The target was the endoribonuclease YbeY from Alphaproteobacteria: MSVDLIMEDARWKTLDLMQIVNNAFNATLWQLNLKSENFICCVLACSNNKIKDLNIQFRGKNTYTNVLSFPSKVKLHEVKNRSKSESYVEPYELGDIAIAYEVCENEAASSQIEFEDHVCHLIIHSVLHLLGYDHEEEKNASEMEKIEVQVLANLGIDDPYM

The starting design was an 87-residue minibinder: GFSDLTAEAIMEFLAIRRHFRRIEFIAREHPDDEEIQALYREALEIFQDFLEAFENGELSNGAEQYEAVADRLEAILERAKEIRRSR

In silico complex, binder last:
Amino acid sequence: MSVDLIMEDARWKTLDLMQIVNNAFNATLWQLNLKSENFICCVLACSNNKIKDLNIQFRGKNTYTNVLSFPSKVKLHEVKNRSKSESYVEPYELGDIAIAYEVCENEAASSQIEFEDHVCHLIIHSVLHLLGYDHEEEKNASEMEKIEVQVLANLGIDDPYM
Amino acid sequence: GFSDLTAEAIMEFLAIRRHFRRIEFIAREHPDDEEIQALYREALEIFQDFLEAFENGELSNGAEQYEAVADRLEAILERAKEIRRSR
């Protein structure tokens, strides 16, 4: 198993979160022609208060957010080169993701999206960030959104940007 | 439980799990290497003792004890990587 899941907030037990995270993780890497077994990622499923603590500690921001991504120092180019190597010695660490229950639940309700589908989308989005995708430029955002939509479609989830 | 830990302690907990899984991965790829297997057994004992202490409420909420365990496992991981490279 390539993904560790830590539940800090018990409300996350209302979902089959491990299945959602594994599906999102595996489908994203498959879409990018990467073998998921070569990667490690940890997901912290937490509360608004805990994600705010992390945001303060690591980003200097005193606010809630839906997800935080903590990427490793390795870039996507280095990941693809390691994928080609027969002598790859240890799994590549993508990094860590934190996801907050209350923000995600409120966002799903406000947008009239199934909670599980919204969570799946946010994990896909976070995995792409860990791999070095960004959305600061419109061109990059468009490319990232195309990948997200394709991965969600492969999982049977409607396009969230429509 | 995790709800009592500081943000820094949680991140060290994550590092502990990552280091152990990397040691386990190396050991799985080198089943006949006695030096690597000995390191894995040492890491396993450290990790199991850590999980027991955590579950029994024997660890503080701050990062210091978690960082110490993470450092121990990281040292074992680096040693295992050195042995693997010398083959």

The binder's first helix lay across the target's strands, including Ile6, Cys42 and Leu44, and against a target helix bearing Lys50, Leu54 and Phe58. Alongside this largely nonpolar surface, binder arginines paired with target Asp4, Glu90, Glu93 and Asp96. All structures and effects on binding were computed by a predictive model, and none was measured.

Step 1 made p.Ser3Arg in the binder's opening loop, where serine only grazed target Glu8 and Lys50. The short version was likely no change in binding relative to the starting design, which remained the incumbent, or best design so far. Arg3 formed a backbone hydrogen bond to target Lys50, while binder Arg21 lost its salt bridge to target Asp4. The two changes may have offset each other.

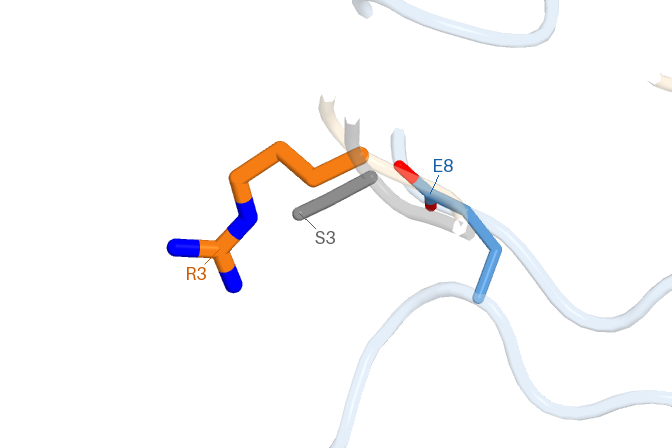
The p.Ser3Arg mutation beside target Glu8, with the old side chain gray, the new one orange and the target blue. In every panel, a dashed line is a polar contact in that particular model; the text goes by what most predictions agree on, which may be fewer bonds.

Step 2 tested p.Ile10Phe in the first helix, replacing an isoleucine that rested against target Leu44 and Lys50. Predicted binding went down. The variant could not be placed reliably on the target, so its contacts were unknown, but a rigid aromatic ring may have been too bulky for this space.

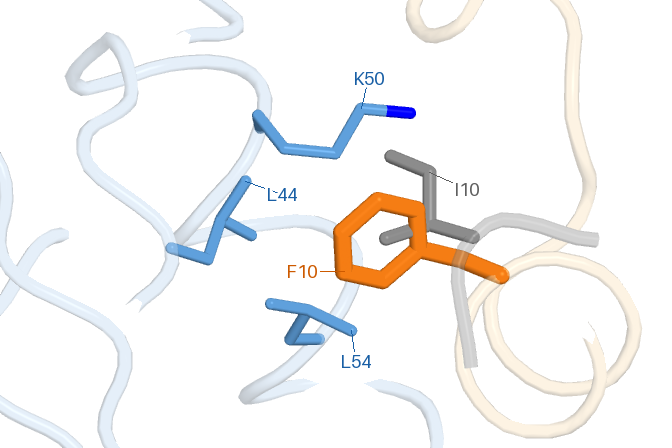
The p.Ile10Phe mutation with target Leu44, Lys50 and Leu54.

Step 3, p.Ser3Ala, removed the hydroxyl from the loop serine bordering target Glu8 and Lys50. If this mutation was made, the binder was expected to bind about equally well. Ala3 also formed the backbone hydrogen bond to target Lys50, and binder Phe25 gained contact with target Val89. The hydroxyl appeared dispensable.

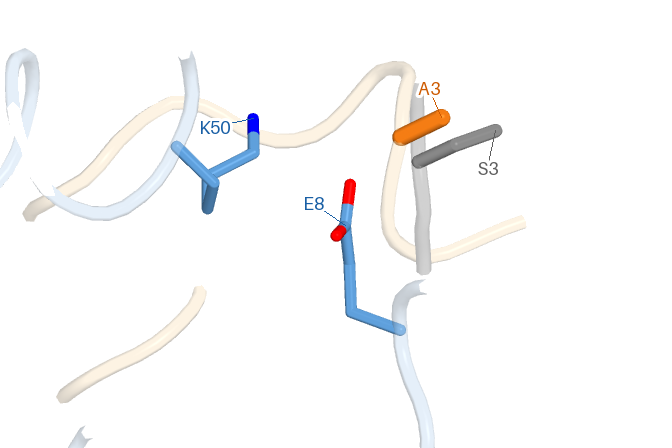
The p.Ser3Ala mutation with target Glu8 and Lys50.

Step 4 introduced p.Glu29Leu farther along the first helix, where glutamate had no lasting contact with the target. For this variant, the computed strength of binding persisted. Leu29 only brushed target Val89, probably burying too little surface to matter. Elsewhere, binder Arg21 met target Ser2, and binder Arg84 exchanged its salt bridge to target Glu90 for contact with target Tyr88.

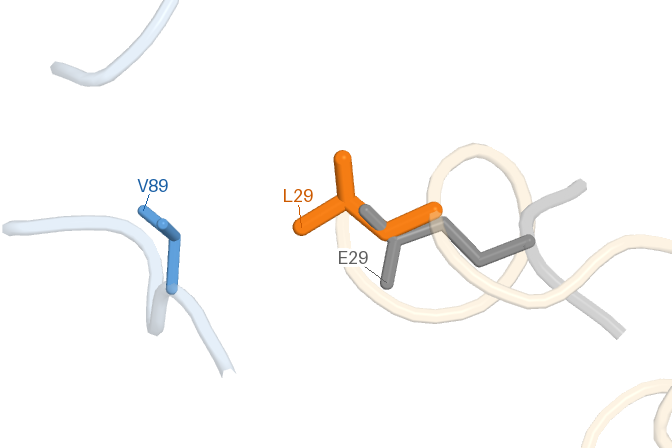
The p.Glu29Leu mutation beside target Val89.

Step 5, p.Phe25Tyr, added a hydroxyl to a first-helix ring that lay against Glu90 and Pro91 in a target loop. In short, the prediction was little or no change in binding. Tyr25 kept both partners, suggesting that the shared ring supplied the contact and the hydroxyl added little.

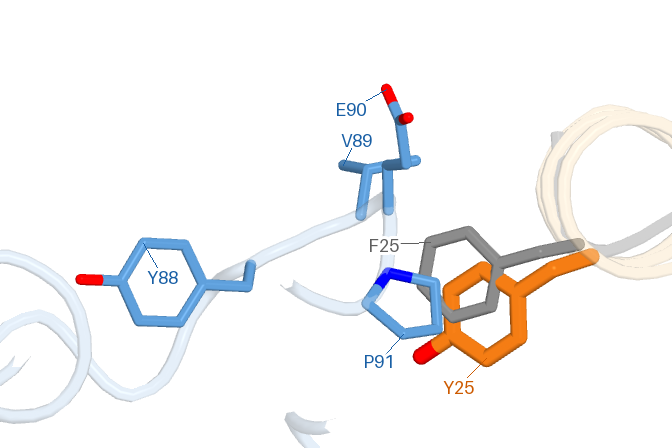
The p.Phe25Tyr mutation with target Tyr88, Val89, Glu90 and Pro91.

Step 6, p.Phe25Asn, put a small amide in place of the same ring over target Glu90 and Pro91. Modelled binding went down, and no dependable arrangement of the complex emerged. Read alongside the tyrosine result, this suggested that the position needed a broad surface, such as an aromatic face, to cover the target's proline.

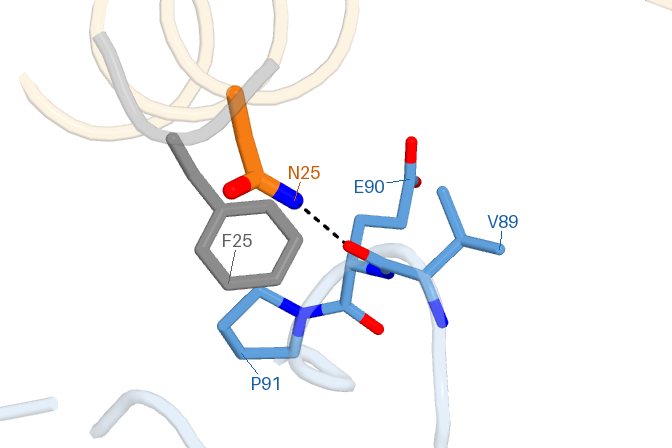
The p.Phe25Asn mutation with target Val89, Glu90 and Pro91.

Step 7 applied p.Ile10Asp to the isoleucine that touched target Leu44 and Lys50. With this mutation, the binder was predicted to bind far worse, and its position on the target was uncertain. Burying a carboxylate beside leucine probably cost more than the nearby lysine could repay. With phenylalanine also disfavored, both shape and nonpolar character seemed to matter here.

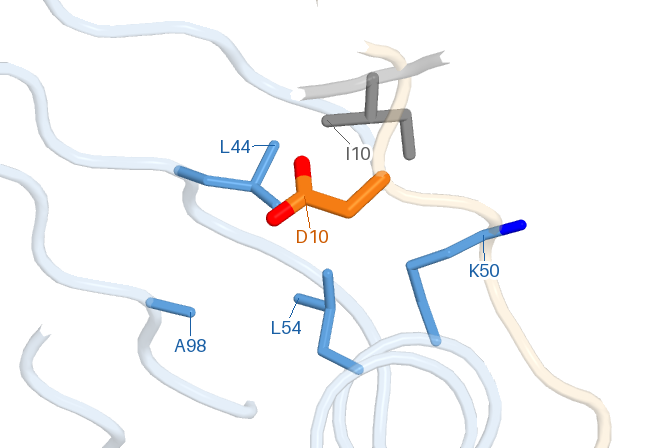
The p.Ile10Asp variant laid onto the earlier design's pose, with target Leu44, Lys50, Leu54 and Ala98.

Step 8 made p.Met11Trp in the first helix, where methionine nestled among target Leu54, Phe58 and Phe70. For the tryptophan variant, the predicted strength of binding shrank. No trustworthy complex was obtained. A flexible methionine can bend to fit a hydrophobic hollow, which the large, flat indole presumably could not do here.

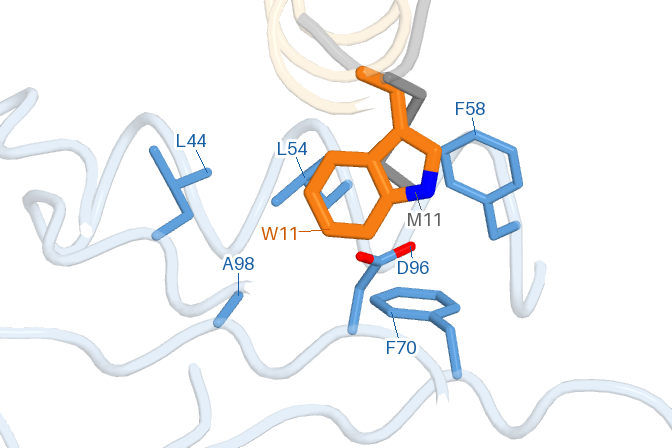
The p.Met11Trp mutation with target Leu44, Leu54, Phe58, Phe70, Asp96 and Ala98.

Step 9, p.Ser3Lys, returned to the serine that lightly touched target Glu8 and Lys50. The prediction, briefly, was no change in binding. Lys3 skimmed the same two residues, and binder Arg21 gained contact with target Ser2. As with arginine, a positive charge here seemed to offer little, perhaps because it remained exposed to water.

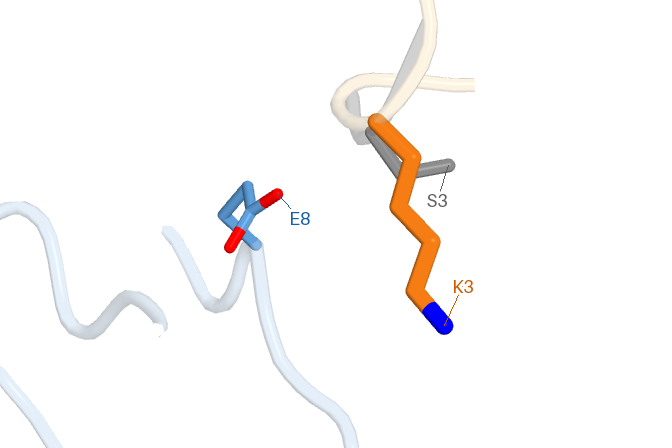
The p.Ser3Lys mutation beside target Glu8.

Step 10 tested p.Leu14Tyr at a first-helix leucine seated on Ile6, Cys42 and Asp96 of the target's strands. Computed binding went down. The prediction did not settle on a reliable binding mode, but the longer phenol side chain may have prevented the helix from lying close to the strands.

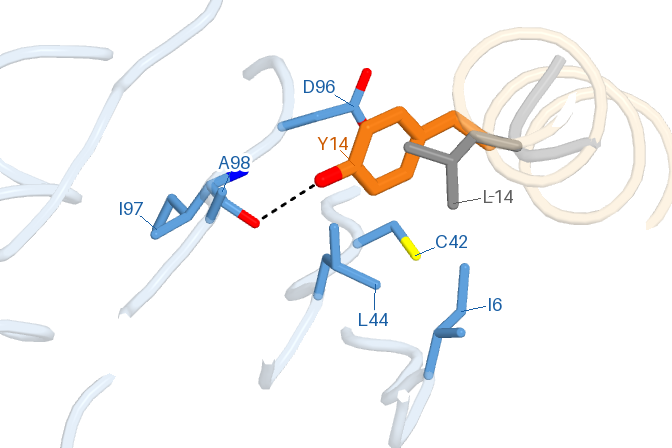
The p.Leu14Tyr mutation with target Ile6, Cys42, Leu44, Asp96, Ile97 and Ala98.

Step 11, p.Arg17Phe, replaced a first-helix arginine that lay against target Asp4 and Ile6 and formed a salt bridge with the aspartate. Once this mutation was made, the binder was predicted to bind far better, and the variant became the incumbent. Phe17 covered the same two residues without the salt bridge. Binder Arg21 gained contact with target Ile40, while binder Lys81 parted from target Glu90. The ring probably shielded target Ile6 more effectively and cost less to remove from water than a charged group. An exposed salt bridge can be worth less than well-placed nonpolar surface.

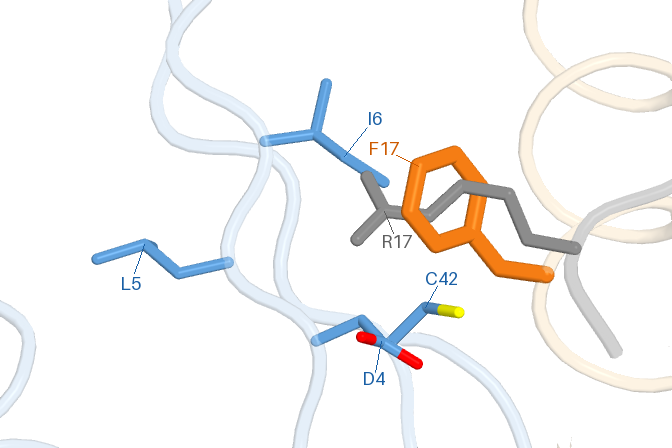
The p.Arg17Phe mutation with target Asp4, Leu5, Ile6 and Cys42.

Step 12 added p.Arg18Tyr to the new incumbent. This neighboring arginine touched target Ile40 and Glu93 and formed salt bridges with target Glu93 and Asp96. For this variant, the expected strength of binding shrank sharply, and the complex could not be modelled with confidence. A neutral ring presumably left both target carboxylates without their positive partner. Adjacent arginines could thus have quite different roles.

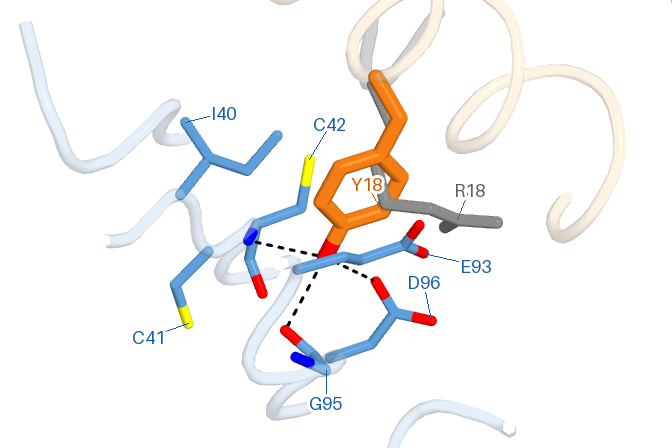
The p.Arg18Tyr mutation with target Ile40, Cys41, Cys42, Glu93, Gly95 and Asp96.

Step 13 made p.Phe13Ile where a first-helix ring leaned on target Ile6. The short answer was likely no change in binding, so the mutation was not kept. Ile13 retained that contact, suggesting that a smaller nonpolar group sufficed. Binder Arg28 gained a hydrogen bond to the backbone of target Glu37, whereas binder Phe2 and Leu14 lost touch with target Ile6, and binder Ala7 with target Leu54.

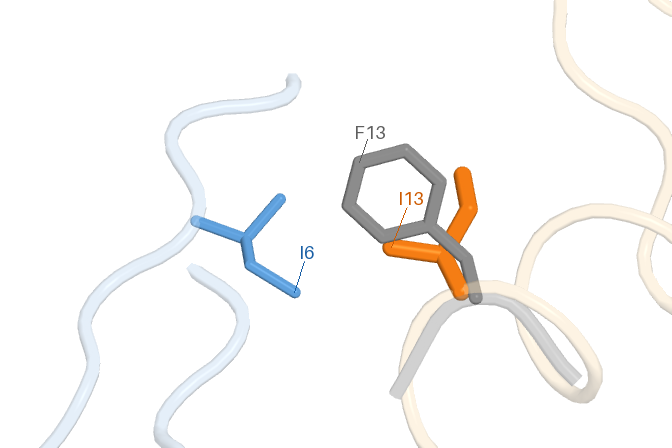
The p.Phe13Ile mutation beside target Ile6.

Step 14, p.Ala7His, enlarged a residue early in the first helix that sat against target Leu54 and Gln57. Predicted binding went down steeply. His7 reached target Phe58 instead, while binder Ile10 lost target Leu44 and binder Met11 lost target Leu54 and Phe70. The imidazole apparently acted as a wedge, disturbing hydrophobic contacts that the small alanine had allowed.

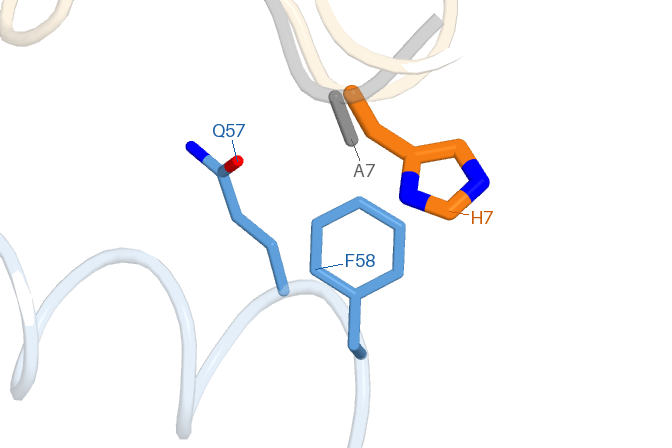
The p.Ala7His mutation with target Gln57 and Phe58, the old binder laid onto the new pose.

Step 15, p.Glu8Lys, reversed the charge of a binder helix residue in glancing contact with target Gln57. With this change, the binder was expected to bind about equally well, and the incumbent stood. Lys8 merely grazed target Phe58, and binder Met11 gained contact with target Asp96. The position was probably too peripheral for its charge to count.

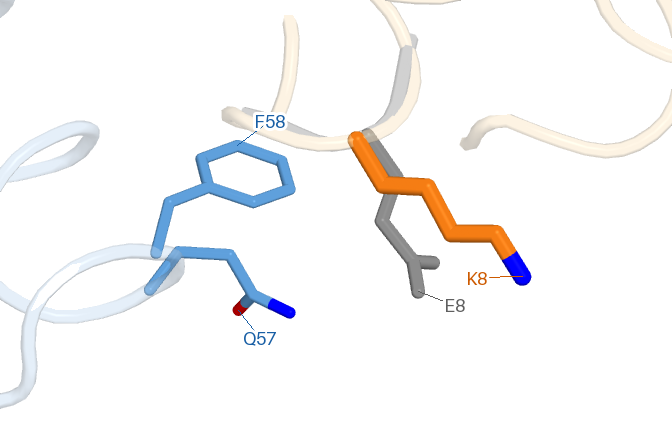
The binder's p.Glu8Lys mutation with target Gln57 and Phe58.

Step 16 introduced p.Phe2Leu in the opening loop, where phenylalanine rested on target Ile6, Met7 and Glu8. For this variant, the predicted strength of binding grew greatly, and it became the incumbent, with Phe17 retained. Leu2 kept contact with target Ile6 and Glu8. Binder Ser3 gained a hydrogen bond to target Glu8, and binder Met11 reached target Asp96, although binder Ile10 lost target Leu44 and Lys50. The smaller side chain may have let the loop settle more comfortably, but these mixed changes did not explain the size of the gain.

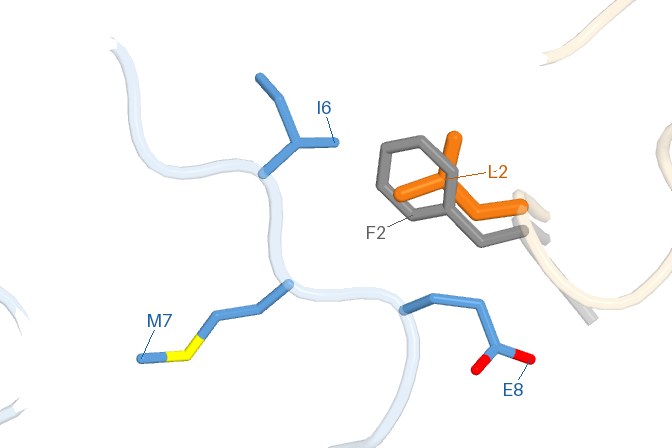
The p.Phe2Leu mutation with target Ile6, Met7 and Glu8.

Step 17, p.Arg22Ala, shortened a first-helix arginine that touched target Ile40 and Glu93 and formed salt bridges with target Glu90 and Glu93. In brief, better binding was predicted, and this variant became the incumbent. Ala22 lay against target Pro91. Binder His19 gained a hydrogen bond to target Glu93, binder Arg18 met target Gly95, and binder Ile10 regained target Leu44, while binder Arg84 lost its salt bridge to target Glu90. Removing the long side chain may have allowed a closer fit to the target loop, outweighing the lost charge pairs.

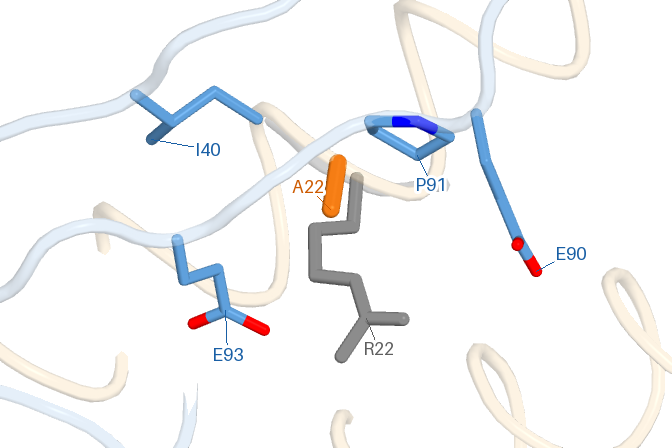
The p.Arg22Ala mutation with target Ile40, Glu90, Pro91 and Glu93.

The best design overall carried p.Phe2Leu + p.Arg17Phe + p.Arg22Ala. Its interface was modelled with confidence, and it was predicted to bind far better than the starting design.

Its sequence was: GLSDLTAEAIMEFLAIFRHFRAIEFIAREHPDDEEIQALYREALEIFQDFLEAFENGELSNGAEQYEAVADRLEAILERAKEIRRSR

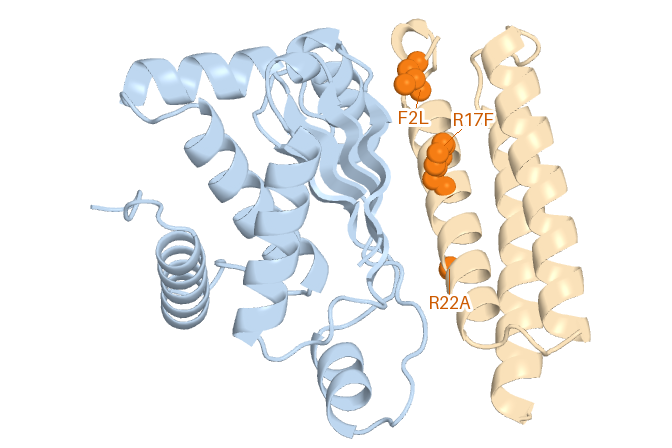
The whole final complex, with the target pale blue, the binder pale orange and the side chains that differ from the start as orange spheres.

Against this target, the predictions favored a helix with a closely fitted nonpolar face. Binder Ala7, Ile10, Met11 and Leu14 carried its center, covering the target from Leu54 and Phe58 across to Ile6 and Cys42. Near target Ile6, phenylalanine was preferred to arginine at binder position 17 and leucine to phenylalanine at position 2, while position 13 accepted phenylalanine or isoleucine. Target Pro91 was best served by a small residue at binder position 22 and an aromatic ring at 25.

Charge was favored selectively. Binder Arg18, paired with target Glu93 and Asp96, appeared worth keeping, whereas the salt bridges from binder positions 17 and 22 were expendable, and the mutations tried at 3, 8 and 29 made little difference. The changes to avoid in the binder, according to the predictions, were added bulk at 7, 10, 11 or 14, an acid at 10, a small polar residue at 25, and a neutral ring in place of the arginine at 18.